The target is an L,D-transpeptidase family protein from Nonlabens sp.

Target sequence: MYKLIFFLLSLLLLSGCKNTKIKKVEIIPVTKIIDSLNYSKSELTLLIDKSDYQLSVLSGKNVVKVNPVVFGTDPVKDKLMEGDRRIPEGSFKVRDFYPHKSWSKFIWINYPTEESFEKHNAAKESNMIDELASIGGEIGIHGTPLGKESLVLSKINWTWGCISMTNKDINDLYQIINKDMIIKFKK

Starting minibinder sequence: MKTAAEFVAMSEDELIDYFDENPDLDELFEILLEAYAQARAAGQDLERFQYAFAHLMTRMMEQADAERQ

Backbone model:
């Protein structure tokens, strides 16, 4: 008799969630992660993986945080010219960063680089692009219009050539951005 | 207002023209989001929808800027 009651009480304890309600998904600030790991803010880099739709914050080879991102409306090919709606591949640096009225924040990268010009000019020489094409500029990472974060969460490549994050995620990322921070874009 | 299934059947140019004729940009966004999900589930090419989203977001930014004036 009491062994069955004790077993039932033991089973109730194994169901284990009496004080745990379904919690909102909590986003751990990147600043808390680097503080807890004793990483230097000045040594952080960014890796953007175009095929995986991810922006990773790195300390050396260590992954600190991964953020979902989306791209321009032609997301696969490497950028060759203004208006091609593509994301450049290669190594870049943060040029500037500032709040943005429409997209929460804008993190400006130093496209075009010397390597950008090499690709652009080779494309002209091979007749892949118009000889009068401009190389472009004003490439960066930004949020979304207010209330449109589902664009990022649904992996919708909606930009004209920039990287888009949710507004929550870019506001978090912005806290560790510095001028000349290395940003690498891979395929 | 057209349905998500009707958007799935439309070309890029037809979507752009329809959006330019309709001022209810938030409703268009929600229908387009559903159409995108349907097209993705059906294994269709999604490029026309991505372009349509980019256009719609540009329209929303222009509307917001005009209202601030």
């Amino acid at each position: 008799m009491y062994k069955l009651i004790f077993f039932l009480l033991s089973l109730l304890l194994l169901s284990g969630c009496k004080n745990t309600k379904i919690k909102k998904v909590e986003i751990i600030p990147v600043t808390k992660i680097i503080d807890s790991l004793n990483y230097s803010k000045s040594e952080l880099t960014l890796l953007i993986d175009k095929s995986d739709y991810q922006l990773s914050v790195l300390s050396g080879k260590n992954v600190v945080k991964v953020n979902p991102v989306v791209f321009g409306t032609d997301p696969v090919k490497d950028k060759l010219m203004e208006g091609d709606r593509r994301i450049p591949e290669g190594s870049f640096k943060v040029r500037d960063f500032y709040p943005h009225k429409s997209w929460s924040k804008f993190i400006w990268i130093n496209y075009p680089t010397e390597e950008s010009f090499e690709k652009h000019n080779a494309a002209k020489e091979s007749n892949m692009i118009d000889e009068l094409a401009s190389i472009g500029g004003e490439i960066g990472i930004h949020g979304t219009p207010l209330g449109k974060e589902s664009l990022v969460l649904s992996k919708i490549n909606w930009t004209w050539g920039c990287i888009s994050m949710t507004n929550k995620d870019i506001n978090d990322l912005y806290q560790i951005i510095n001028k000349d921070m290395i940003i690498k874009f891979k395929k | 207002m057209k349905t998500a299934a009707e958007f799935v059947a439309m070309s890029e140019d037809e979507l752009i023209d329809y959006f330019d004729e309709n001022p209810d940009l938030d409703e268009l966004f929600e229908i387009l989001l559903e159409a995108y999900a349907q097209a993705r589930a059906a294994g269709q090419d999604l490029e026309r929808f991505q372009y349509a989203f980019a256009h719609l977001m540009t329209r929303m930014m222009e509307q917001a800027d005009a209202e601030r004036q």

All structures and outcomes described here were computed, and none was checked by experiment.

The first design combined F29Y and R68N and gave a predicted gain over the start. In binder helix 3, Tyr29 lay against the target's Lys148 and Leu151, just as phenylalanine had. In helix 4, Arg68 had placed a positive charge beside the target's Lys101, whereas the neutral asparagine simply rested against it. Relief of that repulsion may have helped, but the mutations were not tested separately. This design became the baseline, the best so far and the parent for further mutations.

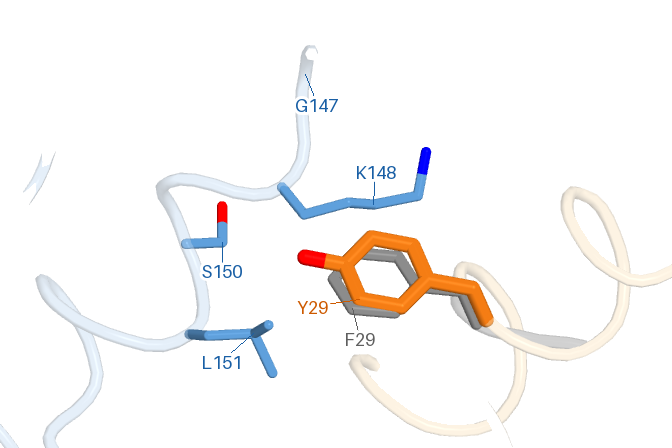
F29Y near target Lys148 and Leu151, with the old side chain in gray, the new one in orange and target residues in blue. These views use one predicted model apiece and draw its polar contacts as dashes; the description keeps to bonds found in a majority of the models.

Making Y36I, R40K, Q50D and A54I together led to a large predicted loss. In the baseline, binder Tyr36 covered target Ile156, Arg40 hydrogen-bonded to the Ser154 backbone, Gln50 hydrogen-bonded to Asn157, and Ala54 sat against Trp158 and Trp160. The variant could not be placed reliably on the target, so its contacts were unknown and no single mutation could be blamed. The baseline stayed as it was.

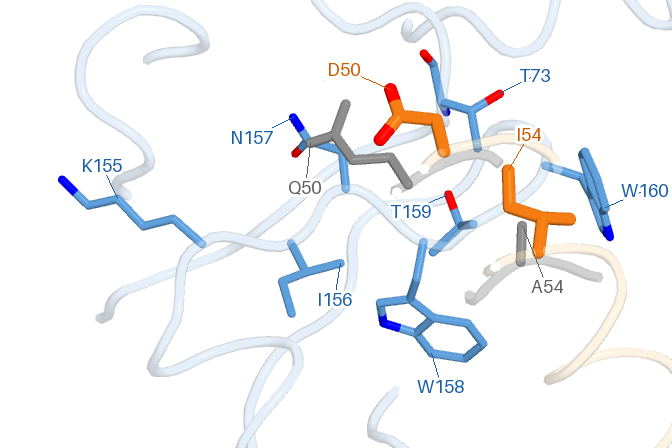
Q50D and A54I overlaid on the baseline pose, near target Asn157, Trp158 and Trp160.

Q50N alone was expected to enhance affinity. Gln50, in binder helix 4, had hydrogen-bonded to both the backbone and the side chain of target Asn157. The shorter asparagine kept only the backbone bond but also touched Thr73, while binder Tyr36 gained a hydrogen bond to the target's Lys155 backbone. A shorter amide may have let the binder settle more closely against this loop. Asn50 was carried forward.

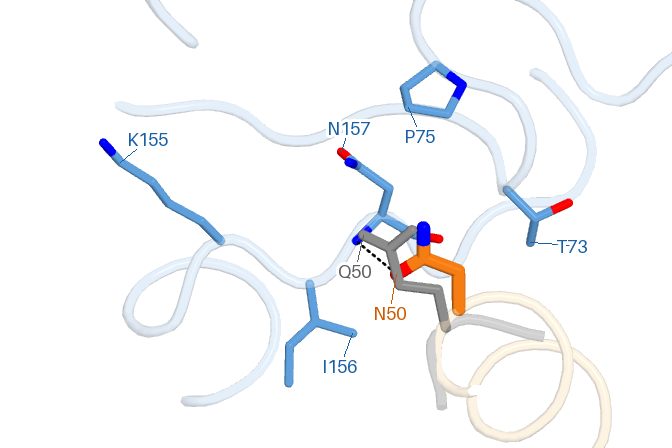
Q50N beside target Thr73, Ile156 and Asn157.

With M57I, predicted affinity was essentially unchanged. Met57, in binder helix 4, lay among the target's Pro145, Leu151 and Trp158, and isoleucine met the same residues along with Lys148. This largely nonpolar patch apparently accepted a branched hydrophobic side chain as readily as a flexible one. The baseline kept methionine.

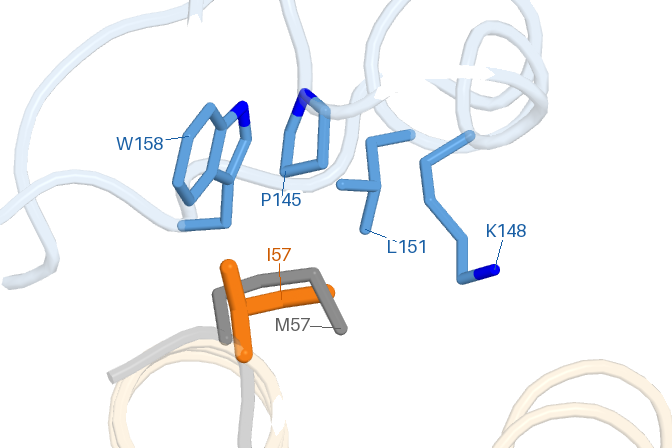
M57I among target Pro145, Lys148, Leu151 and Trp158.

The combination of D26S, R40H, Y51W and A54K was expected to reduce affinity sharply. Serine could not replace the salt bridge from binder Asp26 to target Lys148, and histidine had less reach than the Arg40 that bonded to the Ser154 backbone. The other two mutations added bulk where Tyr51 met target Arg85 and Trp160 and where Ala54 met Trp158 and Trp160. Any of these could have mattered, but no dependable model of the complex emerged to distinguish them. All were discarded.

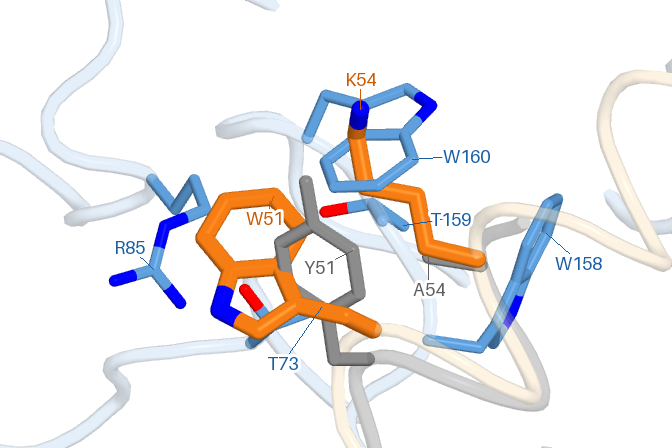
A54K and Y51W overlaid on the baseline pose, near target Arg85, Trp158 and Trp160.

A design carrying F19I, Y36F, M61Q and N68R produced a predicted gain. Phe36 kept the ring against target Ile156 while giving up the tyrosine's hydrogen bond to Lys155. Met61 had leaned on target Ser102 and Trp103, and glutamine instead hydrogen-bonded to Ser102, a good match for a small polar partner. Binder position 19, in helix 2, had no consistent target contact before or after. Arg68 restored the like charge near Lys101, so that pairing was at least tolerable. The new hydrogen bond was a plausible contributor, though nothing isolated it, and all four mutations entered the baseline.

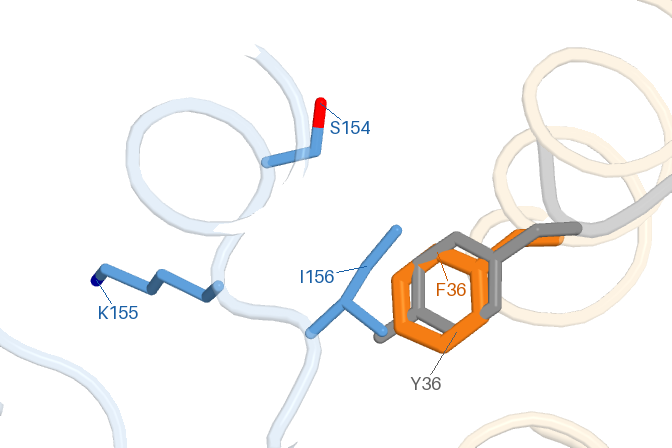
Y36F beside target Ser154, Lys155 and Ile156.

A large predicted loss followed from D26A, M57I, T58I and Q61S. The baseline had a salt bridge from binder Asp26 to target Lys148, and hydrogen bonds from Thr58 to Trp160 and from Gln61 to Ser102. Alanine and isoleucine side chains could not make such bonds, and serine might have been too short. Because M57I had been neutral earlier, these polar changes were the likelier cause, although the variant had no trustworthy pose in which to check. The baseline was retained.

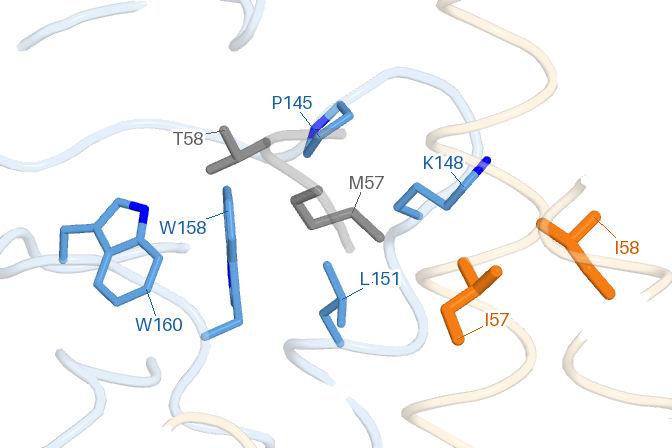
M57I and T58I overlaid on the baseline pose, near target Leu151, Trp158 and Trp160.

The single mutation F36M was expected to reduce affinity greatly. Phe36 had rested on target Ile156, but the binder now adopted a different pose, with Met36 against the target's Leu37. Since tyrosine and phenylalanine had both held the original pose, the Ile156 contact seemed to need a flat, rigid ring, and hydrophobicity alone was not enough. Phe36 stayed.

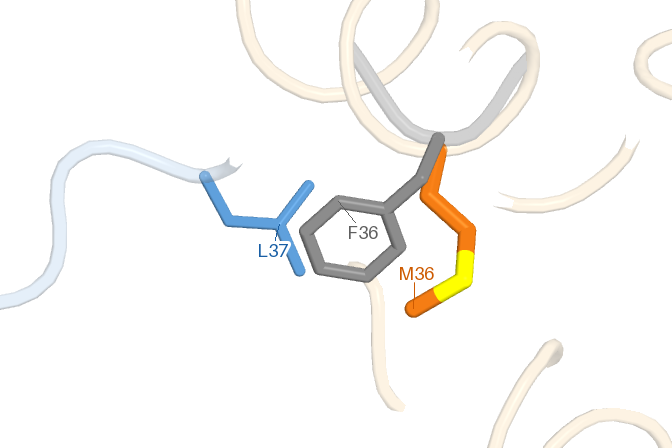
F36M with target Leu37, the baseline binder laid onto the variant's pose.

For M57K, the result was a large predicted loss. Binder Met57 had fitted among target Lys148, Leu151 and Trp158, and with lysine there the complex could no longer be modelled with confidence. The mutation presumably pushed a charge into a nonpolar patch, next to another positive residue, which would also explain why isoleucine had been tolerated. It was not kept.

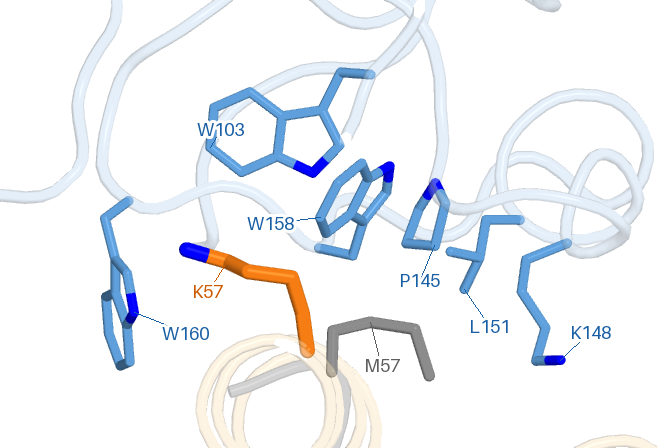
M57K near target Pro145, Lys148, Leu151 and Trp158.

Pairing Y29F with A54Q gave a predicted loss. Phe29 kept the contacts with target Lys148 and Leu151 and added Ser150. Gln54 stayed against Trp158 and Trp160, reached Thr73, and hydrogen-bonded to Arg85 and to the backbone of Trp158 and Thr159. However, binder Tyr51 moved from Trp160 toward Thr73, and Thr58 lost its hydrogen bond to Trp160. The larger residue at 54 appeared to make its new bonds at its neighbors' expense, though it was not tested alone. Neither mutation was adopted.

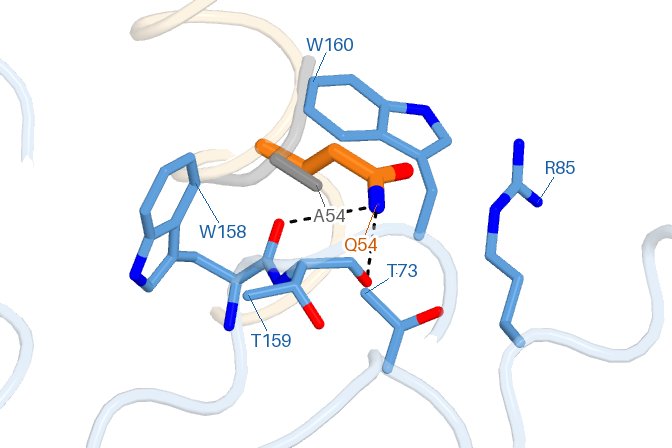
A54Q among target Thr73, Arg85, Trp158, Thr159 and Trp160.

A42Q made no appreciable difference to predicted affinity. This position in binder helix 3 had no lasting contact with the target as either alanine or glutamine, so the added amide had little to offer the interface. Ala42 remained.

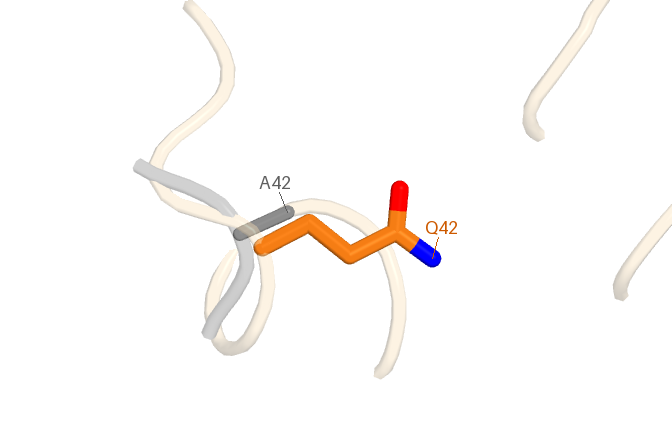
A42Q, with no target residue close enough to be drawn.

On its own, A54L was expected to reduce affinity. Leucine kept alanine's contacts with target Trp158 and Trp160 and extended to Thr73 and Thr159. A hydrophobic residue might seem well suited to tryptophans, yet binder Tyr51 and Thr58 both lost hold of Trp160, as they had with glutamine. This suggested a problem of size more than polarity, and the baseline kept alanine.

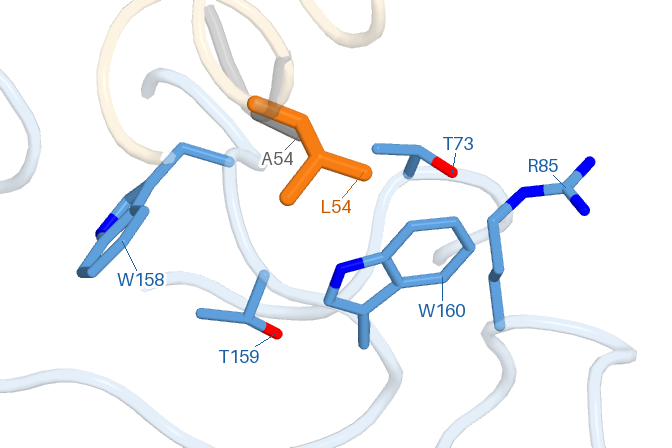
A54L near target Thr73, Trp158, Thr159 and Trp160.

The outcome of A54R was a predicted loss. Arginine touched the same target residues as leucine and hydrogen-bonded to the Trp158 backbone, while binder Tyr51 picked up Thr73 and a hydrogen bond to Arg85. Once more, Tyr51 and Thr58 parted from Trp160. Polar, nonpolar and charged replacements had now shared this defect, implying that alanine's small size let helix 4 lie close to that tryptophan. Ala54 was retained.

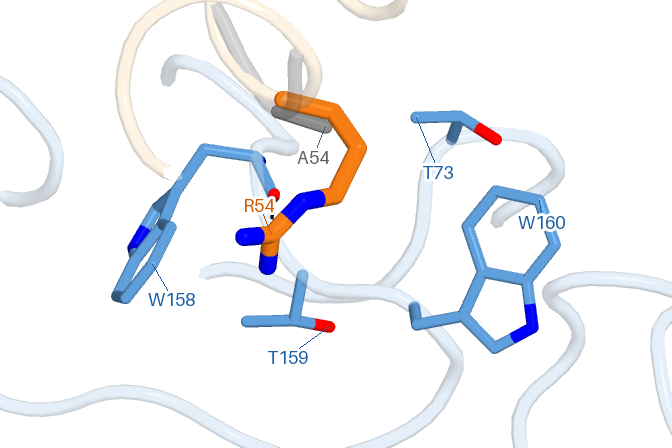
A54R near target Thr73, Trp158, Thr159 and Trp160.

Together, D26E and Y29F left predicted affinity about level. Binder Glu26 preserved the salt bridge to target Lys148, and Phe29 lay against Lys148 and Leu151 as tyrosine had. The flexible lysine seemed to accept either acid, and the tyrosine hydroxyl appeared dispensable. This also pointed to A54Q as the likelier source of the loss when it had been paired with Y29F. The baseline did not change.

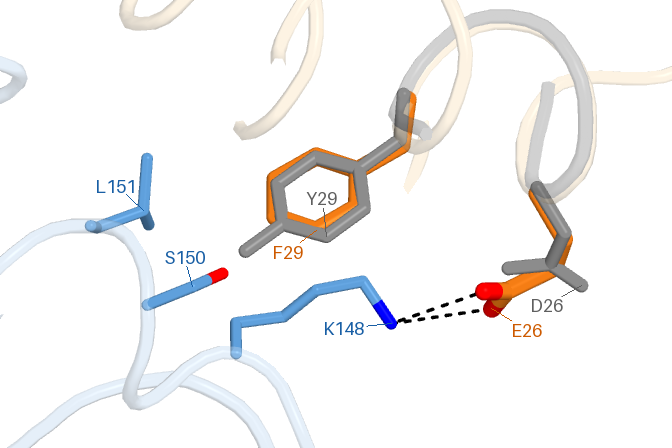
Y29F and D26E beside target Lys148, Ser150 and Leu151.

A design with F36Y, R40K, N50E and Y51K was expected to reduce affinity. Tyr36 still covered target Ile156, but Lys40 only grazed Ser154, where arginine had hydrogen-bonded to the backbone of Ser154 and Lys155. Glu50 kept the backbone bond to Asn157 and traded Thr73 for Ile156. Lys51 touched Thr73, abandoning the tyrosine's contacts with Arg85 and Trp160. The changes at binder positions 40 and 51 looked the most costly, although their effects could not be separated. None was carried forward.

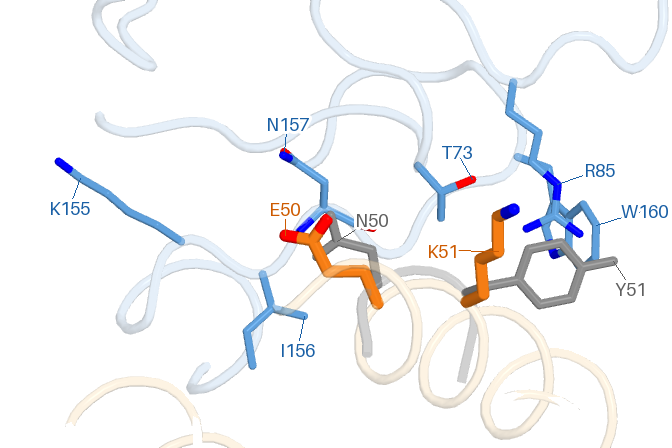
N50E and Y51K near target Thr73, Arg85, Asn157 and Trp160.

The best design overall was therefore the one made by F19I, Y36F, M61Q and N68R. It differed from the start by F19I, F29Y, Y36F, Q50N and M61Q, and showed a large predicted gain over it, with a confidently modelled interface.

Final sequence: MKTAAEFVAMSEDELIDYIDENPDLDELYEILLEAFAQARAAGQDLERFNYAFAHLMTRMQEQADAERQ

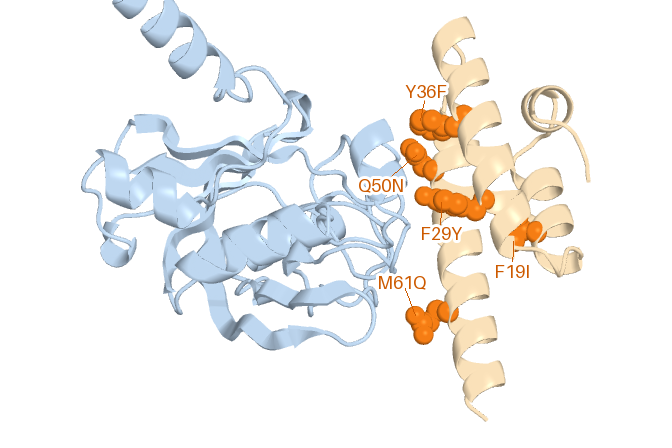
The whole final complex, with the target in pale blue, the binder in pale orange and side chains that differ from the start as orange spheres.

The predictions favored a binder whose helices 3 and 4 covered the target from Lys148 to Trp160. Its nonpolar center needed an aromatic ring at binder position 36 against Ile156, and methionine or isoleucine at 57 against Leu151 and Trp158. Either tyrosine or phenylalanine served at 29, over Lys148 and Leu151. Binder Leu33, Phe53 and Met60 completed this surface but were never varied. The clearest preference was for alanine at 54, which apparently left Tyr51 and Thr58 free to engage target Trp160.

Around that center, the favored designs had an acid at binder position 26 for Lys148, arginine at 40 for the Ser154 and Lys155 backbone, asparagine at 50 for the Asn157 backbone, and glutamine at 61 for Ser102. Of these, only Asn50 was supported by a single mutation. The predictions argued against losing the ring at 36, putting a positive charge at 57, replacing several polar anchors at once, or enlarging position 54, even when the larger side chain made new contacts of its own.